Designing a minibinder against a glutaredoxin family protein

Our target is a glutaredoxin family protein from a Gammaproteobacteria bacterium: MRLLIYVTDACSLCDQALDMILGMPELTGLVLEAVDIAADDSLLQQFGQSIPILELADQRLAWPFTEGDIRDLVQRVSSHSLE

We start from this 83-residue minibinder: QNNKNRFRFAGPKARTPEEAVRQARIVLRMGERMAARGLAIEAQREYFSEFREQVEELRLRGDTPELREILREIDAHLAYLNQ

Predicted structure:
Amino acid sequence: MRLLIYVTDACSLCDQALDMILGMPELTGLVLEAVDIAADDSLLQQFGQSIPILELADQRLAWPFTEGDIRDLVQRVSSHSLE
Amino acid sequence: QNNKNRFRFAGPKARTPEEAVRQARIVLRMGERMAARGLAIEAQREYFSEFREQVEELRLRGDTPELREILREIDAHLAYLNQ
């Protein structure tokens, strides 16, 4: 299961998001992938004002978010039959 | 702490030398955050070794001073991790 982080190479808030993710042991086993939005004009237009953005199984969290928000995201994706 | 799958380089394929450098800087920055957070040496070594292979492939398609600098940074990290 892959956790995407939408970033640019000049994003200080992205460092805060990475530090948060790296500090969460419950995310061990996930593959974290960086997506450079500057490489795609469509992504830059859509997300350029909202980075860092996390995405797991087509669900997104835009900054600002907390460890609790990330944990809830993981739980929602892991729950196959949602009520 | 078992982090072997915590970070991977996986972005869209770079279409220009400038995109390649930006993507590589993002991946380097992610590796530096792993080191700063104290992730297991094996996880860091795997990350930088895989990243090194990807940078070498990028250089074959269009070598630049920036990619050579990034490769030197990767090698410095690997040298430290391998002592």

The site has a strand edge at target residues V31 to A34, a hydrophobic patch around L18, L22 and L32, and the acidic side chains of D9, D15, D19 and D36. The binder meets it with a short strand, neighboring loops and its arginine-rich first helix. Every structure and outcome here is computed, and nothing has been measured. We compare each mutant with the reference, the best design so far.

In the model, A10Y+E19Y appears to leave the binder far worse at binding. Binder A10 rests against target E33, and binder E19 against target A39. Two aromatic rings may crowd these spots, but the mutant cannot be placed reliably enough to tell.

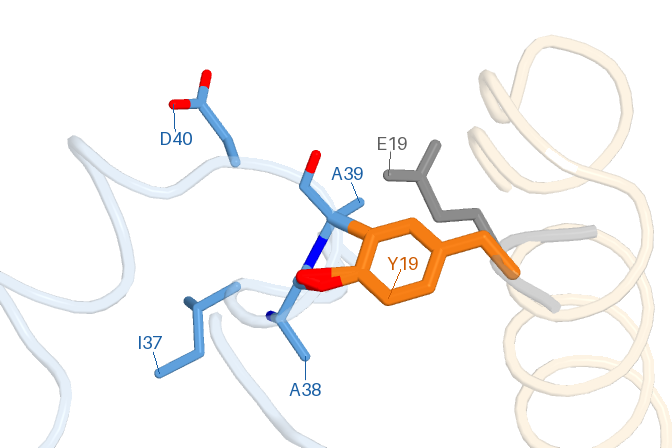
E19Y near target A38, A39 and D40, with the old side chain gray, the new one orange and target residues blue. Only one of the repeated predictions is pictured each time, with dashes for its possible hydrogen bonds; the text follows the consensus of the predictions, so the two can differ.

The predicted effect of A10W+R22N is detrimental. Binder R22 forms a salt bridge with target D36, which a short, neutral asparagine cannot replace. The new pose is uncertain, and the bulky tryptophan could also be responsible.

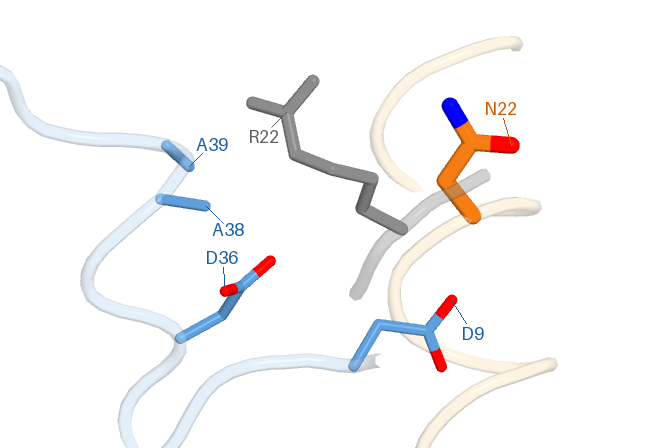
R22N with target D9, D36 and A38.

For A10Q+E19G+R29T, the computed binding outlook is negative. Threonine lacks the charge that pairs binder R29 with target D15, and glycine tends to loosen a helix. Without a dependable pose, both explanations remain guesses.

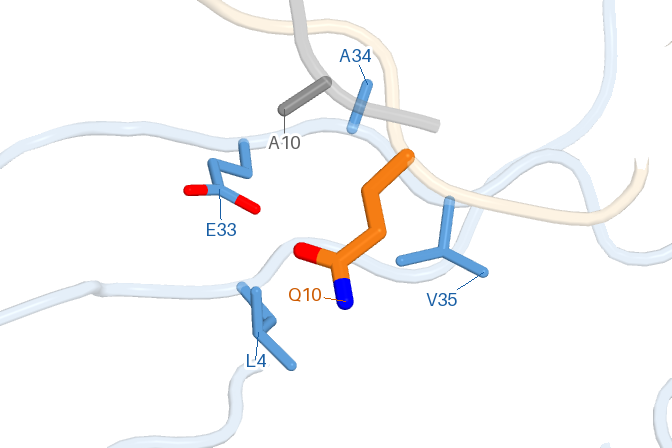
A10Q with target E33, A34 and V35.

With R6I+A10G, the complex is predicted to hold about as before. Binder position 6 keeps its backbone hydrogen bond to target L32, a bond that needs no particular side chain. The glycine trades contact with target E33 for a backbone bond to A34. We keep the starting design.

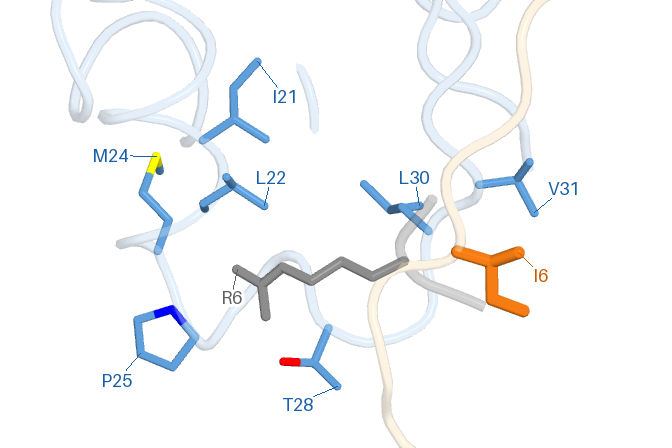
R6I with target L22, T28 and V31.

R8K+E19I+Q23R appears to make the modelled binder worse. In the reference, binder R8 lies against target V31, binder E19 meets target A39, and binder Q23 grazes target D36. The mutant's placement is too uncertain to show what replaces those contacts.

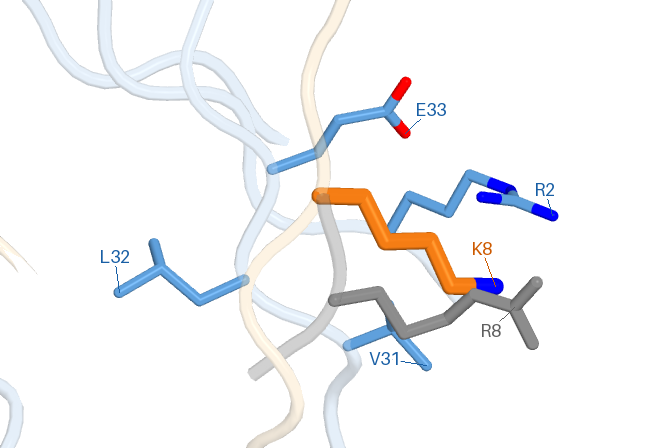
R8K with target V31, L32 and E33.

The effect of A10D+R22K+R37K is computed to be unfavorable, and no trustworthy pose emerges. The aspartate would put negative charge beside target E33. The lysines keep their charge but may lack the reach of the arginines that met target D36 and D19.

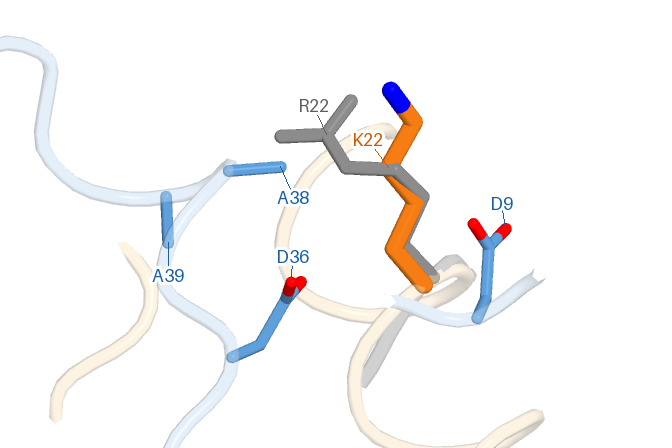
R22K with target D9, D36 and A38.

For E19W+R33M+R37K, the predicted outlook is poorer binding. Methionine removes the charge behind binder R33's salt bridge to target D19. That is a plausible cost, though the pose is unresolved and two other residues change with it.

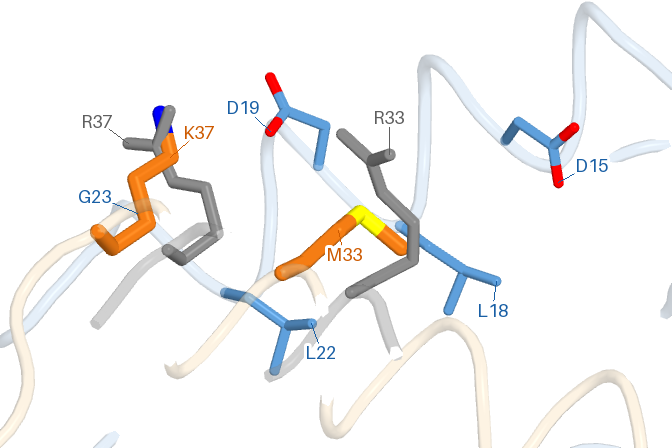
R33M and R37K with target D15, L18, D19 and L22.

Owing to R33K+Y47S, the modelled complex strengthens. Lysine keeps the salt bridge to target D19 and the contact with L18, and adds D15 and L22. Binder F7 also reaches target I21 and L27, while binder R6 loses its backbone bond to target L32. Binder position 47 stays off the interface, so the lysine is the likelier cause, though it is never tested alone. This pair enters the reference.

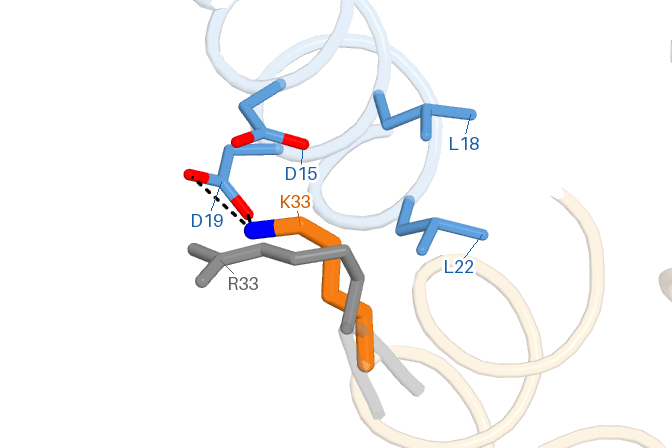
R33K with target D15, L18, D19 and L22.

In the model, A24G+F51L leaves binding about where it was. Neither binder position holds a steady contact with the target, before or after. Binder F7 slips off target L32, and the reference stands.

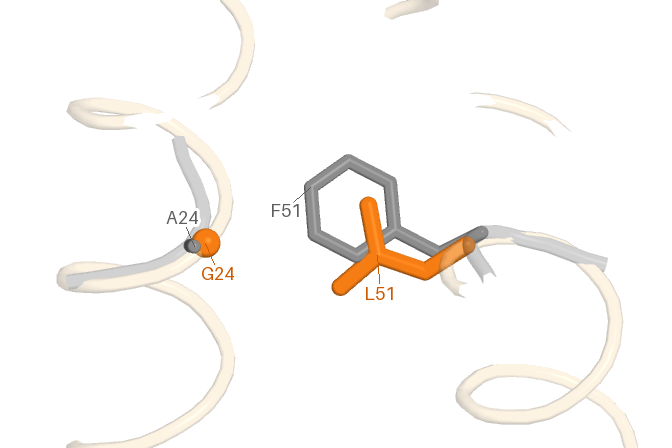
A24G and F51L, with no target residue close enough to show.

The predicted effect of N5G+R6I+R22K is harmful. Binder residue 6 moves from target T28 to V31, and the lysine retains target D9 but loses A38 and the salt bridge to D36. R6I was tolerated in an earlier pair, so I suspect the lost bridge.

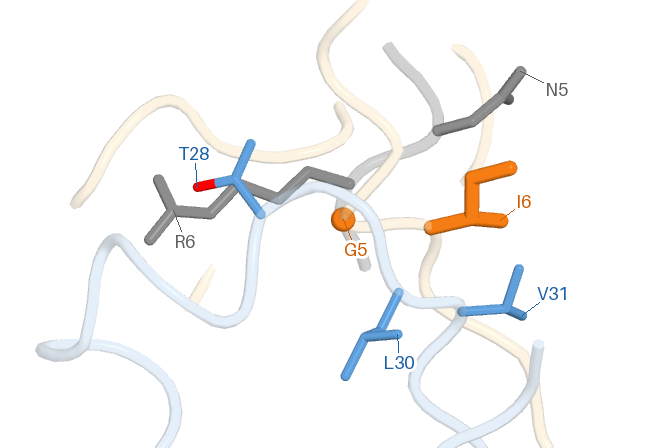
R6I and N5G near target T28, L30 and V31, with the old binder laid onto the new pose.

For Q23K+M34V, the binding outlook is likely negative in the model. Valine still touches target L22, and binder position 23 has no lasting contact. However, binder K33 leaves target L18, and binder R37 loses its bridge to target D19. A beta-branched valine may disturb this stretch of helix.

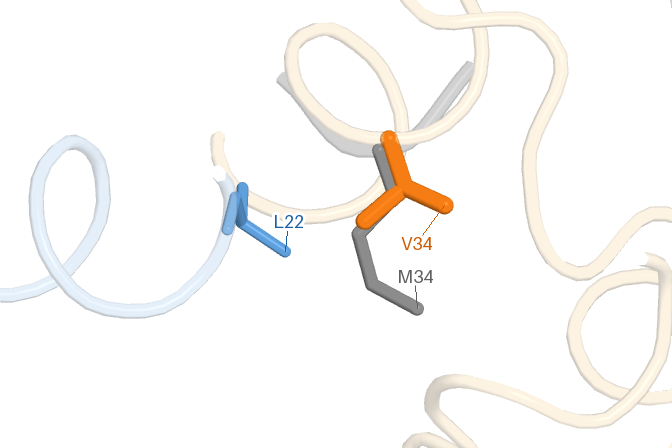
M34V with target L22.

With F7Y+P12L+R37V, the complex is expected to weaken. Tyrosine keeps target L22 and L32 but loses I21 and L27, perhaps because its hydroxyl suits that oily patch poorly. Leucine gives up a faint contact with target A34, and valine loses both the bridge to target D19 and the contact with L22.

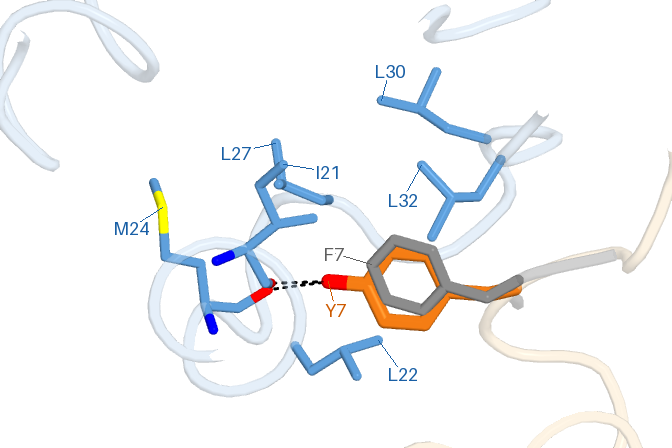
F7Y with target I21, L22, L27 and L32.

F7I+I26V+M30L appears to leave predicted binding no better or worse. Binder residue 7 trades target I21 and L22 for L30, residue 26 trades target T8 and D9 for A34, and residue 30 keeps only target L32. New hydrogen bonds to the backbone of target T28 and L32 may compensate. We do not carry these substitutions forward.

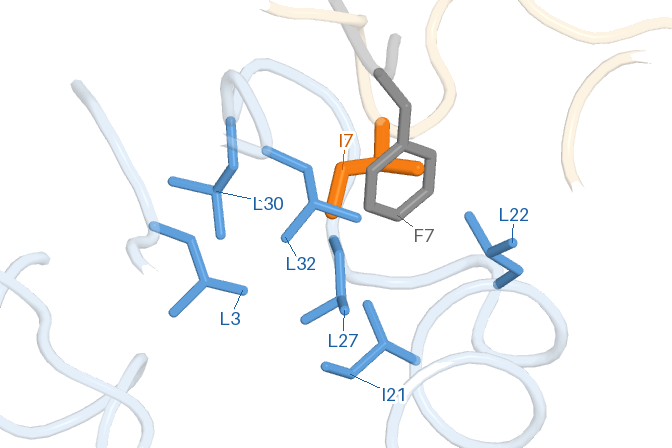
F7I with target I21, L22, L27, L30 and L32.

The computed effect of R8N+I26F is strongly detrimental. Asparagine keeps the backbone bond to target L32 but loses V31. Phenylalanine keeps target V7 and gains A34, but loses T8, D9 and D36. The ring may fit badly where smaller side chains sit, although either substitution could be responsible.

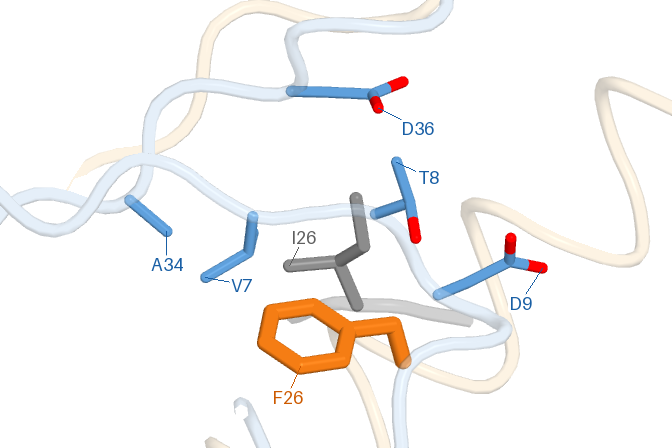
I26F with target V7, T8, D9, A34 and D36.

For N3P+Q23A+A24G, the predicted outlook is positive. None of these binder positions steadily touches the target. Yet binder A10 gains backbone hydrogen bonds to target L32 and A34, and binder P12 settles against target A34. The substitutions may indirectly help the strands pair, and all three join the reference.

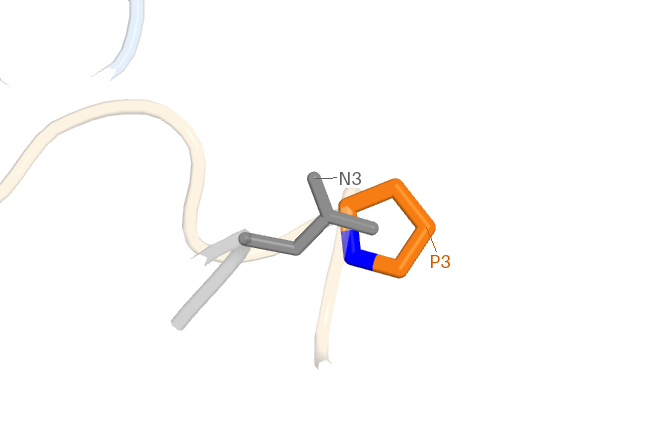
N3P, with no target residue near enough to draw.

Owing to K4E+F51L, the modelled complex weakens. Neither binder position has a persistent target contact in either form, so the contacts do not explain this result.

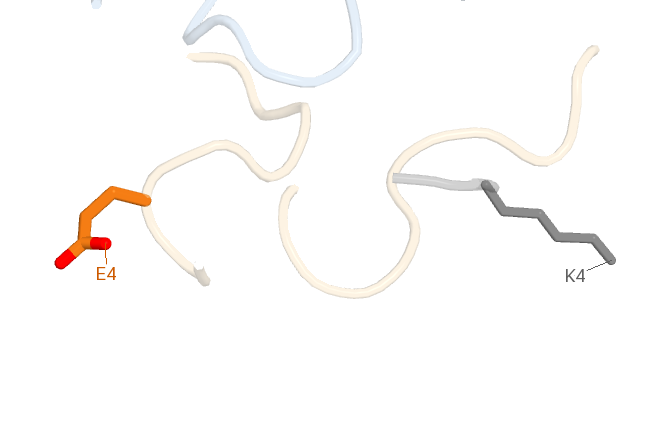
K4E, with the old binder laid onto the new pose and no target residue in range.

In the model, R37K+Q54Y appears to leave the binder worse at binding. Lysine stays against target L22 but loses the salt bridge to D19, and binder K33 loses target L22. Binder position 54 remains off the interface, so arginine's longer reach may be what is missing.

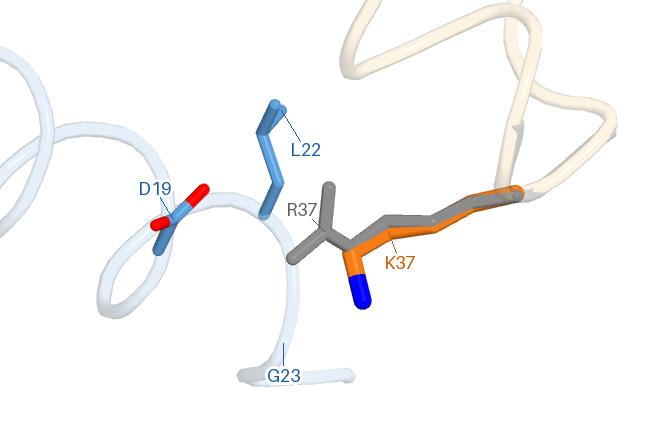
R37K with target D19, L22 and G23.

The predicted effect of K4E+P65E+E73R is roughly neutral. Binder E4 just brushes target T28, and the other two positions make no steady contact. Binder R37 gains a hydrogen bond to the backbone of target D19, while binder M30 loses target A34. The reference is unchanged.

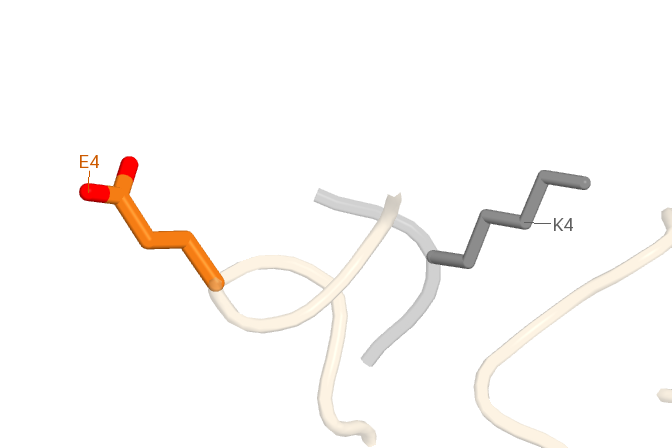
K4E, with the old binder overlaid on the new pose and no target residue close enough to draw.

For K4E+F51L+E73R, the computed outlook is favorable, and the mutant becomes the reference. None of the three steadily contacts the target. Binder F9 gains target A34, binder M30 trades target L32 and A34 for L22, and binder I26 loses target V7. Since K4E+F51L alone fared worse, E73R makes the difference in this background, though the contacts do not say why.

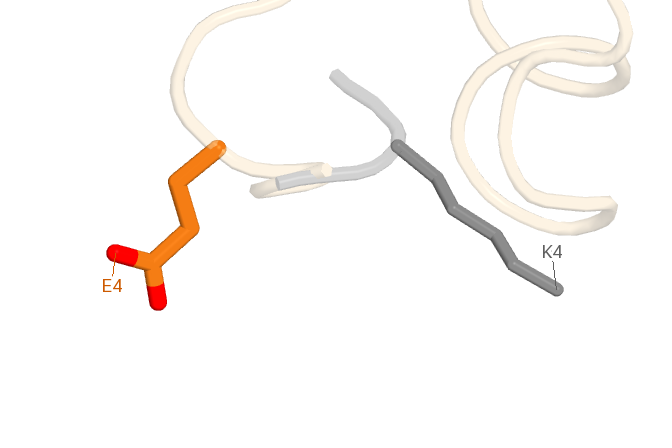
K4E, with the old binder superimposed on the new pose and no target residue nearby.

That mutant is the best overall, with a confidently modelled interface and far better predicted binding than the start. It carries N3P+K4E+Q23A+A24G+R33K+Y47S+F51L+E73R: QNPENRFRFAGPKARTPEEAVRAGRIVLRMGEKMAARGLAIEAQRESFSELREQVEELRLRGDTPELREILRRIDAHLAYLNQ

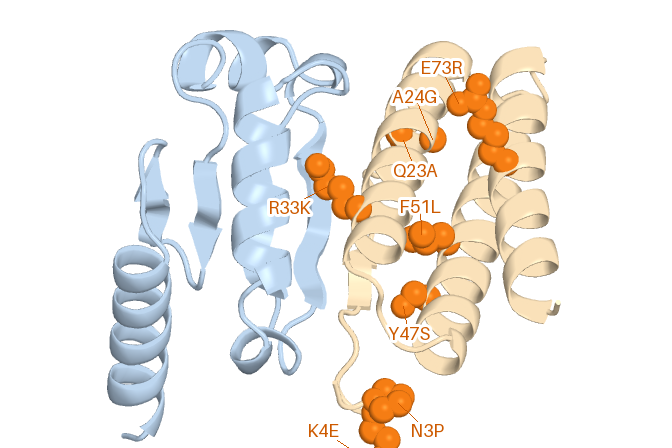
The final complex, with the target pale blue, the binder pale orange and side chains that differ from the start as orange spheres.

So what does this target want? The predictions favor a strand that pairs with its exposed edge, with binder R8 and A10 making backbone bonds to target L32 and A34, and a small side chain at binder position 10. They favor hydrophobic residues alongside: binder F7 on target I21, L22 and L27, binder F9 on target L32 and A34, and binder M30 on target L18 and L22. Binder position 26, beside target T8, D9 and D36, seems to suit a compact aliphatic residue.

The predictions also favor positive charges facing the aspartates: binder R22 to target D36, R25 to D9, R29 to D15, and K33 to both D15 and D19. Binder R37 finishes the row, hydrogen bonding to the backbone of target D19 and L22.

They disfavor replacing binder R22, R37 or E19, removing the charge at 29 or 33, and placing aromatic rings at 10 or 26, though each warning rests on combined substitutions. And positions off the interface deserve attention, because of all the substitutions retained, only R33K steadily touches the target.